Changing a nanobody one residue at a time against a four helix bundle

The target is a four helix bundle protein from Flavobacteriia, a compact fold in which four helices pack side by side. The sequence used here may be one domain of a larger protein.

Target sequence: MAKIENFEDLEVWKSARILTKKVYLDFNVNKDYGFKDQIQRCSVSVMNNIAEGFCRNGDKEFHQYLKVAKASCGELKSMYYLAEDIQYINVDTAIERRLEANNLMNGIGKFMQYLRNSNKK

The binder is a nanobody, a single antibody domain that usually recognizes its target through three loops, CDR1, CDR2 and CDR3.

Starting nanobody: QVQLQESGGGLVQAGGSLRLSCAASGITISKAVLAWYRQTPGKQRERIAIITIAGRTYYVDSVKGRFTISRDDAKNTMYLQMNSLIPEDTAVYYCNLIKLKFPSAENFWGRGTQVTVSS

This is the structural model for those sequences.
Amino acid sequence: MAKIENFEDLEVWKSARILTKKVYLDFNVNKDYGFKDQIQRCSVSVMNNIAEGFCRNGDKEFHQYLKVAKASCGELKSMYYLAEDIQYINVDTAIERRLEANNLMNGIGKFMQYLRNSNKK
Amino acid sequence: QVQLQESGGGLVQAGGSLRLSCAASGITISKAVLAWYRQTPGKQRERIAIITIAGRTYYVDSVKGRFTISRDDAKNTMYLQMNSLIPEDTAVYYCNLIKLKFPSAENFWGRGTQVTVSS
């Protein structure tokens, strides 16, 4: 693949965008505005840390932003346990969202490893 | 050449028990999410039990308390213990393995095994 010139072309950003949309739709009609705000902001944090890190023009800085994005995937997964426990979302959706968060977390981890290895060369 | 092979199905009287096995070859189950589905004629497959990589389990209400999903990573096999069977449990049961492969996931399916519960 040619060198990535825009964050929009990163698979991790594309996946974060898709997941963020799903998180918003999961709670669109929910009236617990505090919970809704927290989980939706958590998903946006994944998306935006990838984009901001890319735009900072430094692999060391990018790596730090990707760490935050990865951690936000963990926080998102955690909140889907709570959403399930208090019955804001059905079990099947909660399981799928946690799998999607794990998959994105793994993808970010592999991308961070790629960047680390590319700098040594 | 990933293969999932179910076994342990058959005919059983209501109130009885069966243990289904799903042996995997060509892939290790230790890093995969595993599930059991069932299908009655004319209906779509229903996921009835799932076990995560960490071993956390989930069940649909119709089987909760009666069925137990488990995994034996050393034997590369997962199980479904089905107790207190009722005629409504009659179905073809499929094992399912989900391997996360960013940005997507790969799904593998067994051929299915028939479970028939008679009155």
């Amino acid at each position: 693949m040619a060198k990535i010139e825009n964050f929009e072309d990163l698979e991790v950003w594309k996946s974060a965008r898709i997941l963020t949309k799903k998180v918003y739709l999961d709670f669109n009609v929910n009236k617990d505005y505090g919970f809704k705000d927290q989980i939706q902001r958590c998903s946006v944090s994944v998306m935006n840390n990838i984009a901001e890190g890319f735009c900072r023009n430094g692999d060391k800085e990018f790596h730090q932003y990707l760490k935050v994005a990865k951690a936000s995937c963990g926080e998102l997964k955690s909140m889907y346990y709570l959403a399930e426990d208090i019955q804001y979302i059905n079990v099947d959706t909660a399981i799928e969202r946690r799998l999607e968060a794990n998959n994105l977390m793994n993808g970010i981890g592999k991308f961070m490893q790629y960047l680390r290895n590319s700098n040594k060369k | 050449q990933v293969q999932l092979q179910e076994s342990g199905g058959g005919l059983v009287q209501a109130g009885g028990s069966l243990r289904l096995s799903c042996a995997a070859s060509g892939i290790t189950i230790s890093k995969a999410v595993l599930a059991w589905y069932r299908q009655t004629p004319g209906k779509q497959r229903e996921r009835i039990a799932i076990i995560t990589i960490a071993g956390r389990t989930y069940y649909v209400d119709s089987v909760k308390g009666r069925f137990t999903i488990s995994r034996d990573d050393a034997k590369n096999t997962m199980y479904l213990q089905m107790n207190s069977l009722i005629p409504e449990d009659t179905a073809v049961y499929y094992c399912n393995l989900i391997k996360l492969k960013f940005p997507s996931a790969e799904n593998f399916w067994g051929r299915g095994t028939q479970v028939t519960v008679s009155s």

Residues are numbered sequentially along each chain, so the nanobody numbers will not match standard antibody schemes. The site is a helical surface of the target that includes Glu11, Val12 and Ser15, then a set of residues between Tyr81 and Gly107. Acidic side chains such as Glu84, Asp92 and Glu96 sit among nonpolar ones such as Val91, Ile95 and Leu99, with several asparagines nearby.

All structures and outcomes below were computed with a model; nothing was measured in a laboratory. Each trial changed the best design so far, called the incumbent, and a change was carried forward only if the variant was predicted to be better. The starting design, the first incumbent, could not be placed on the target with confidence.

Trial 1 changed Pro103 to Val in CDR3. Against the target, the variant was predicted to perform worse than the incumbent, so Pro103 stayed. Both residues are nonpolar, and neither design had a reliable placement. With no trustworthy contacts to compare, the structures do not explain the result.

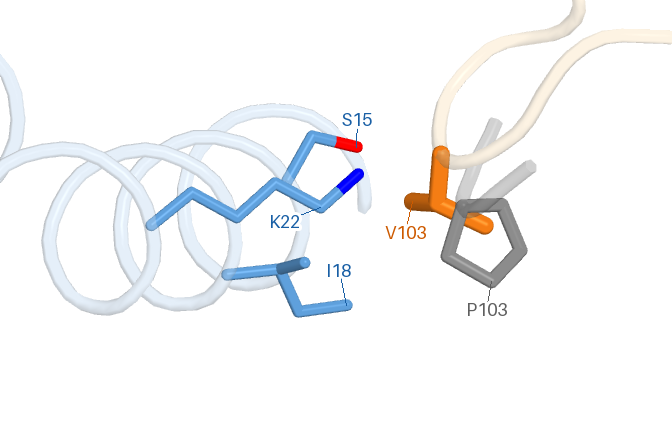
Pro103 to Val, with the old side chain gray, the new one orange and target residues Ser15, Ile18 and Lys22 blue; the old binder is laid onto the new pose. Here and below, any dashes link polar atoms that lie close in one sampled model; the text follows the consensus of the predictions, so the two can differ.

Trial 2 changed Tyr58 to Glu in CDR2. Checked in silico, it looked like a binder downgrade, and Tyr58 was kept. The change replaced a large aromatic side chain with a negatively charged one. On a surface with this many acids, a negative charge may be poorly suited, but that is only an inference, since neither version was placed confidently.

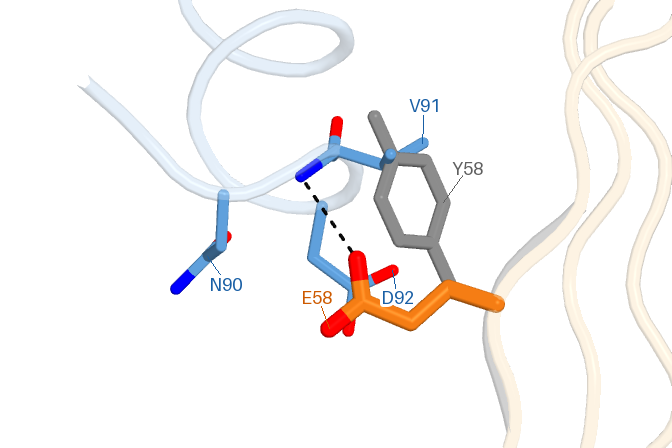
Tyr58 to Glu near target residues Asn90, Val91 and Asp92, with the old binder laid onto the new pose.

Trial 3 changed Leu100 to Val in CDR3. The change was predicted to be detrimental to binding, relative to the incumbent, and Leu100 remained. Valine is nonpolar like leucine but slightly smaller. Again there was no dependable placement before or after, so the cause is open.

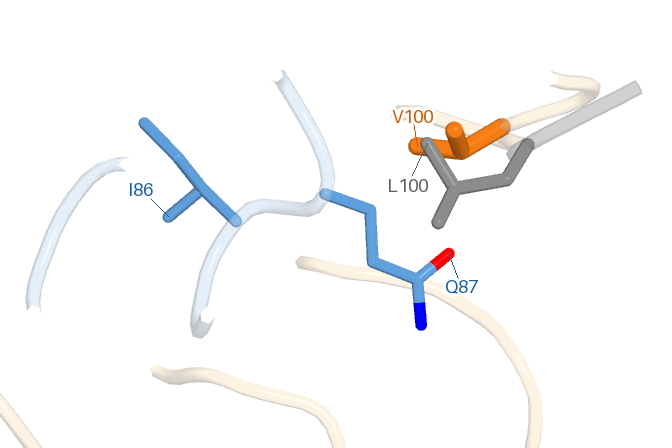
Leu100 to Val near target residues Ile86 and Gln87, with the old binder laid onto the new pose.

Trial 4 changed Pro103 to Arg in CDR3. In this variant, recognition of the target was predicted to be poorer, and the incumbent was unchanged. A compact nonpolar residue had become a long, positively charged one. No confident contacts existed on either side of the change, so it is unclear whether size, charge or something else mattered.

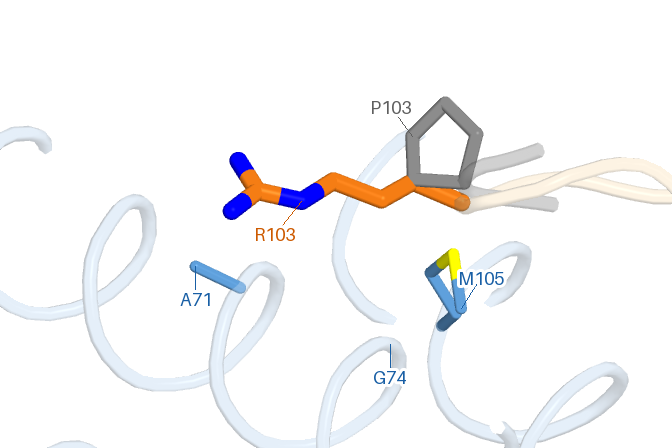
Pro103 to Arg near target residues Ala71, Gly74 and Met105, with the old binder laid onto the new pose.

Trial 5 changed Phe102 to Lys in CDR3. Against the target, the variant was predicted to perform worse than the incumbent, so Phe102 stayed. The change gave up an aromatic, nonpolar side chain for a charged one. That loss of nonpolar surface may have hurt, though no reliable contacts were available to test the idea.

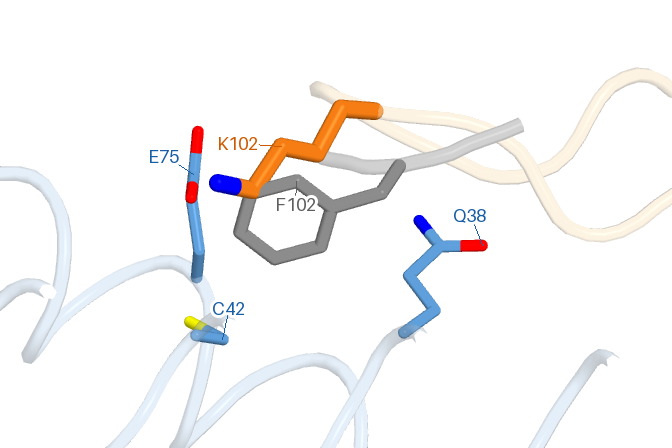
Phe102 to Lys near target residues Gln38, Cys42 and Glu75, with the old binder laid onto the new pose.

Trial 6 changed Ile98 to Arg in CDR3. Checked in silico, it looked like a binder upgrade, and the variant became the new incumbent. Ile98 had no dependable contacts to report. In the new model, Arg98 formed a salt bridge with the target's Glu96. The likely reason is charge: a positive side chain can pair with an acid, which isoleucine cannot do.

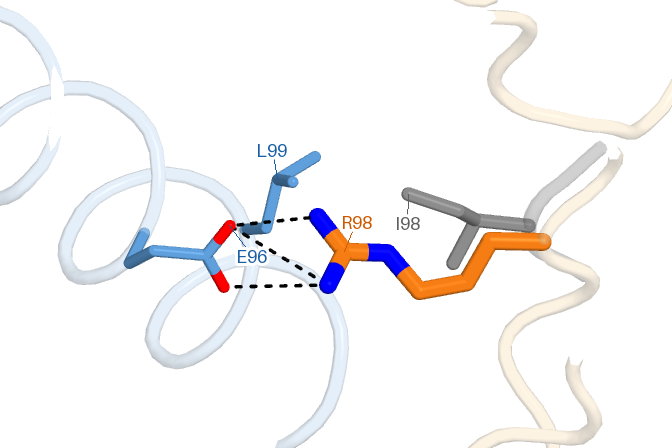
Ile98 to Arg with target residues Glu96 and Leu99.

Trial 7 changed Pro103 to Val in CDR3, now with Arg98 in place. Relative to the incumbent, the change was predicted to be strongly detrimental to binding, and Pro103 was kept. In the incumbent, Pro103 made only slight contact with the target's Glu11, Ser15 and Asn103. With valine, the model lost its confident placement altogether. Such light contacts do not account for so large a drop.

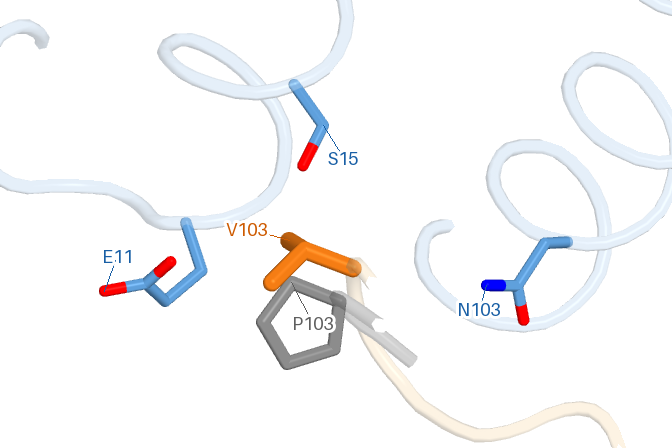
Pro103 to Val with target residues Glu11, Ser15 and Asn103, the variant laid onto the earlier design's pose.

Trial 8 changed Ala105 to Ile in CDR3. In this variant, recognition of the target was predicted to be better, and it became the new incumbent. Ala105 had made no lasting contact with the target. Ile105 rested against the target's Leu99, and elsewhere the binder's Arg47, a framework residue, gained contact with the target's Asp92. The larger nonpolar side chain probably helped by reaching a nonpolar partner that alanine did not.

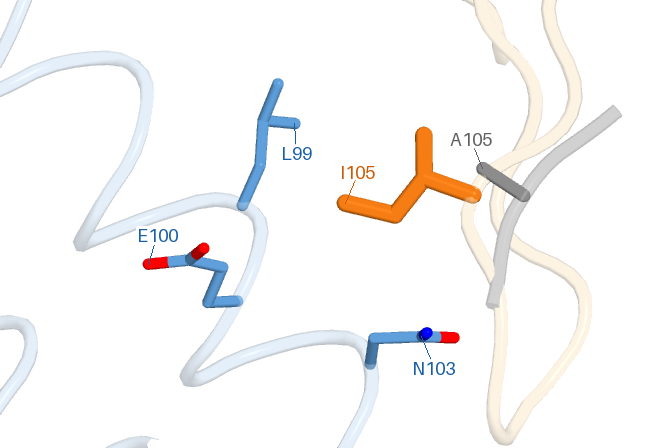
Ala105 to Ile with target residues Leu99, Glu100 and Asn103.

Trial 9 changed Tyr58 to Phe in CDR2. Against the target, the variant was predicted to perform worse than the incumbent, so Tyr58 stayed. Tyr58 had hydrogen-bonded to the target's Glu84 and packed against Glu84, Val91 and Ile95. Phe58 kept only the packing against Val91. Phenylalanine is aromatic too but lacks tyrosine's polar hydroxyl group, so the lost polarity beside an acidic residue is a plausible reason.

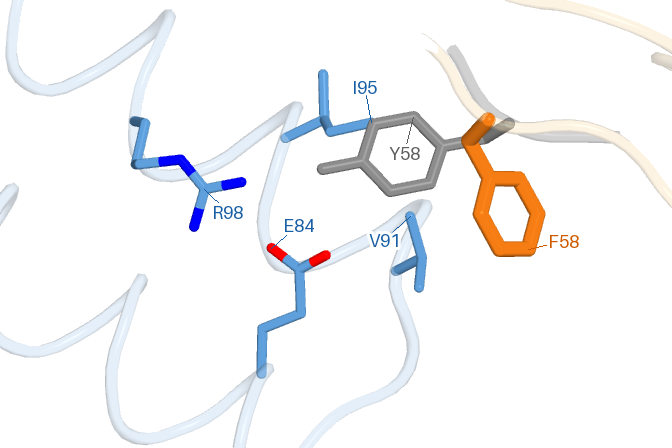
Tyr58 to Phe with target residues Glu84, Val91, Ile95 and Arg98.

Trial 10 changed Tyr58 to Asn, also in CDR2. Checked in silico, it looked like a wash, and the incumbent kept its tyrosine. Asn58 made only marginal contact with the target's Glu84 and Val91, without tyrosine's hydrogen bond, and the binder's Arg47 lost its packing against Asp92. On contacts alone a decline might be expected. Asparagine is smaller but still polar, which may have offset part of the loss.

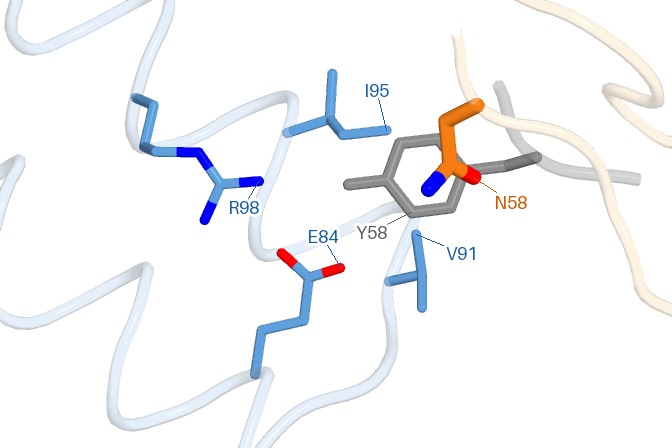
Tyr58 to Asn with target residues Glu84, Val91, Ile95 and Arg98.

Trial 11 changed Lys101 to Thr in CDR3. Relative to the incumbent, the change was predicted to be neutral for binding, and Lys101 was retained. Both the lysine and the threonine only grazed the target's Asn103. A side chain with so little contact probably has little influence, whether or not it is charged.

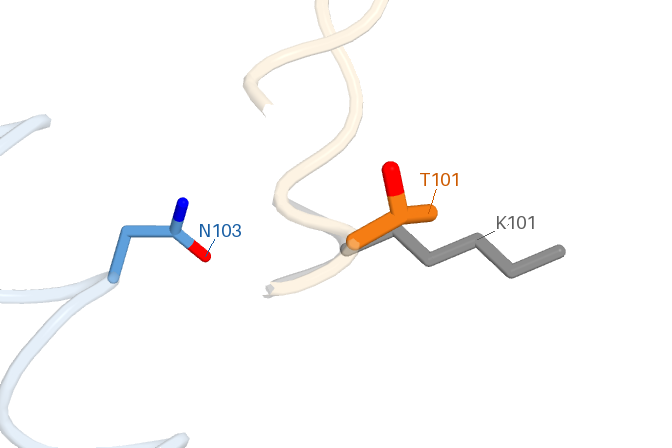
Lys101 to Thr with target residue Asn103.

Trial 12 changed Phe102 to Tyr in CDR3. In this variant, recognition of the target was predicted to be far poorer, and Phe102 stayed. In the incumbent, Phe102 packed against the target's Glu11, Val12, Ser15, Asn103, Leu104 and Gly107, while its backbone hydrogen-bonded to Asn103. The tyrosine variant had no confident placement. Tyrosine is also aromatic, so its added polar hydroxyl group may be what this closely surrounded position does not accept.

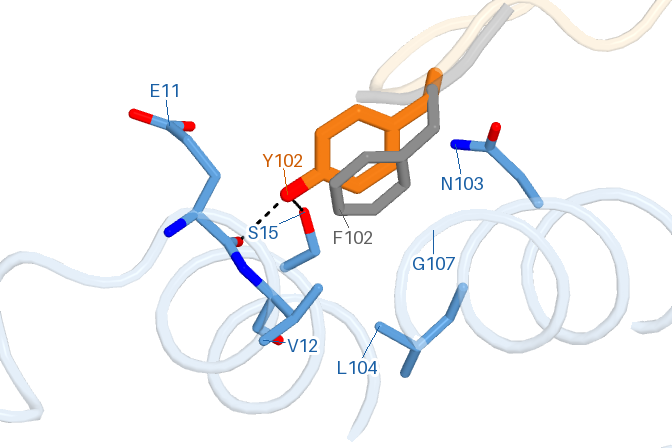
Phe102 to Tyr with target residues Glu11, Val12, Ser15, Asn103, Leu104 and Gly107.

Trial 13 changed Ile50 to Phe in CDR2. Against the target, the variant was predicted to perform far worse than the incumbent, so Ile50 was kept. Ile50 had packed against the target's Ile95, one nonpolar side chain on another. The phenylalanine version could not be placed confidently. Since both residues are nonpolar, the larger size of phenylalanine is the likelier problem.

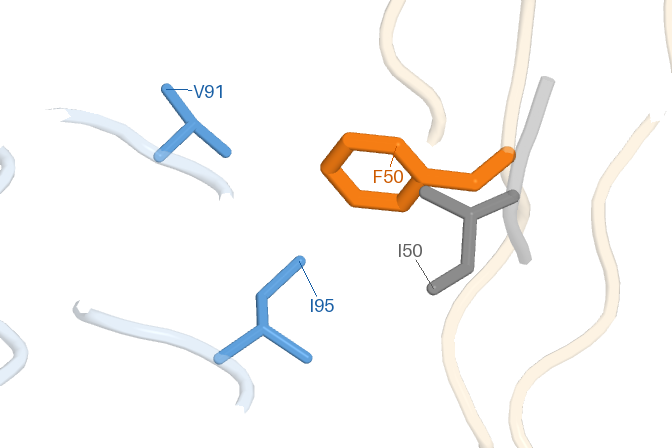
Ile50 to Phe with target residues Val91 and Ile95.

Trial 14 changed Tyr58 to Trp in CDR2. Checked in silico, it looked like a binder downgrade, and Tyr58 remained. Trp58 packed against the target's Val91 and Asp92 but lost tyrosine's hydrogen bond and packing at Glu84, along with the contact at Ile95. Tryptophan is bulkier and mostly nonpolar, which may suit the surroundings of Glu84 less well.

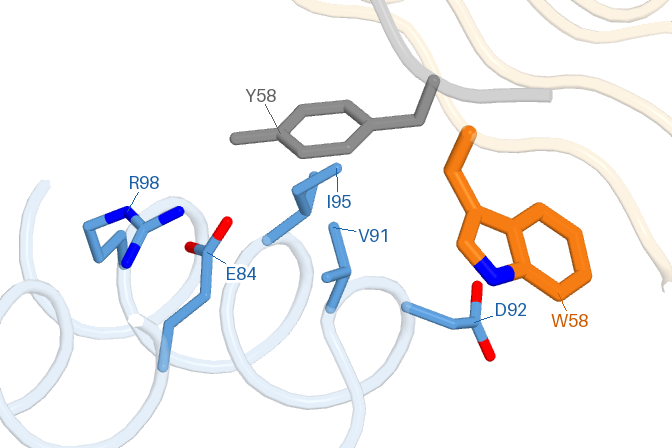
Tyr58 to Trp with target residues Glu84, Val91, Asp92, Ile95 and Arg98.

Trial 15 changed Phe102 to Gly in CDR3. Relative to the incumbent, the change was predicted to be strongly detrimental to binding, and Phe102 stayed. Glycine has no side chain to replace the phenylalanine ring that packed against the target from Glu11 to Gly107. No confident placement remained, and the missing nonpolar bulk is a reasonable explanation.

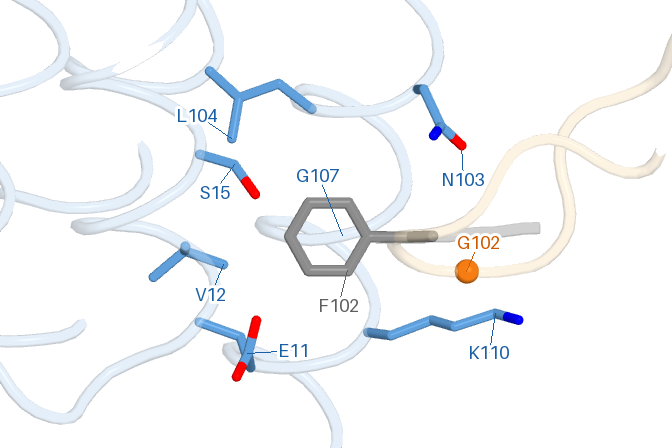
Phe102 to Gly with target residues Glu11, Val12, Ser15, Asn103, Leu104, Gly107 and Lys110, the variant laid onto the earlier design's pose.

Trial 16 changed Leu100 to Val in CDR3, this time with Arg98 and Ile105 present. In this variant, recognition of the target was predicted to be better, and it became the new incumbent. Val100 packed against the target's Leu99 and Asn103, just as Leu100 had. Elsewhere, the binder's Val33 gained packing against Ile95, while Arg47 lost its packing on Asp92, Arg56 its packing on Tyr81, and Ser104 a backbone hydrogen bond to Asn103. That mixed exchange does not clearly explain the gain. The slightly smaller side chain may let the loop settle better.

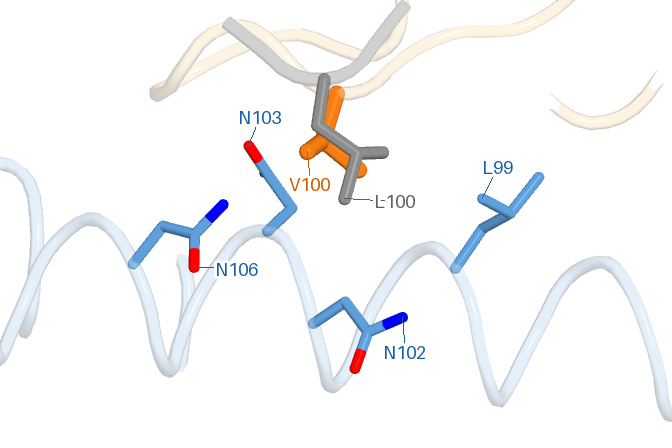
Leu100 to Val with target residues Leu99, Asn102, Asn103 and Asn106.

Trial 17 changed Pro103 to Val in CDR3, now alongside Val100. Against the target, the variant was predicted to perform far worse than the incumbent, so Pro103 was kept. The backbone of Pro103 had hydrogen-bonded to the target's Asn103, and the valine variant had no confident placement. Both side chains are nonpolar, and the contacts do not show why the exchange was so costly.

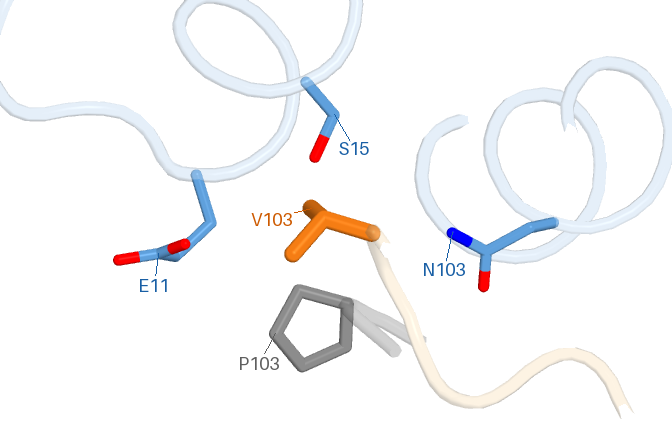
Pro103 to Val with target residues Glu11, Ser15 and Asn103, the variant laid onto the earlier design's pose.

The best design overall was the one from trial 16, which carries Ile98 to Arg, Ala105 to Ile and Leu100 to Val. It was predicted to be far better than the starting nanobody, with moderate confidence in its modelled interface.

Final nanobody: QVQLQESGGGLVQAGGSLRLSCAASGITISKAVLAWYRQTPGKQRERIAIITIAGRTYYVDSVKGRFTISRDDAKNTMYLQMNSLIPEDTAVYYCNLRKVKFPSIENFWGRGTQVTVSS

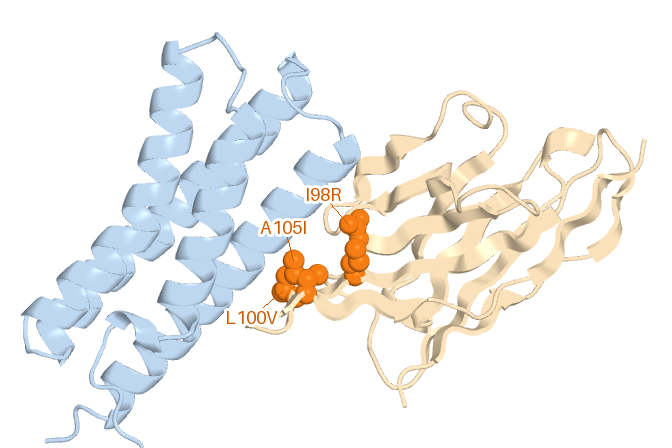
The whole final complex, with the target pale blue, the binder pale orange and the side chains that differ from the start shown as orange spheres.

What does this target want from a binder? The predictions favor a nonpolar core bordered by positive charge. At the center of CDR3, position 102 favors phenylalanine, which fills a spot lined by the target's Glu11, Val12, Ser15, Asn103, Leu104 and Gly107. Lysine, tyrosine and glycine were all predicted to be worse there, so charge, an added hydroxyl group and an absent side chain are all best avoided.

Around it, modest nonpolar side chains are favored. Ile105 packs against the target's Leu99, Glu100 and Asn103, Val100 against Leu99 and Asn103, Val33 against Ile95 and Leu99, and Ile50 against Ile95. Phenylalanine at position 50 looked too large. Valine at position 100 was predicted to hurt the starting design but help once Arg98 and Ile105 were in place, so its value appears to depend on its setting.

For the target's acids, positive partners are favored: Arg98 with Glu96, Arg47 with Asp92 and Arg56 with Glu84. Only Arg98 was tested by a change; the other two are inferred from the final model.

Position 58 favors tyrosine, which hydrogen-bonds to Glu84, though asparagine was predicted to do about as well. Glutamate, phenylalanine and tryptophan were each predicted to be worse, which hints at a preference for a polar, uncharged side chain. Proline is best left at position 103, where valine failed to help in three different settings and arginine in one, for reasons the contacts do not reveal. Position 101 barely meets the target and, judging by its one trial, leaves some freedom of choice.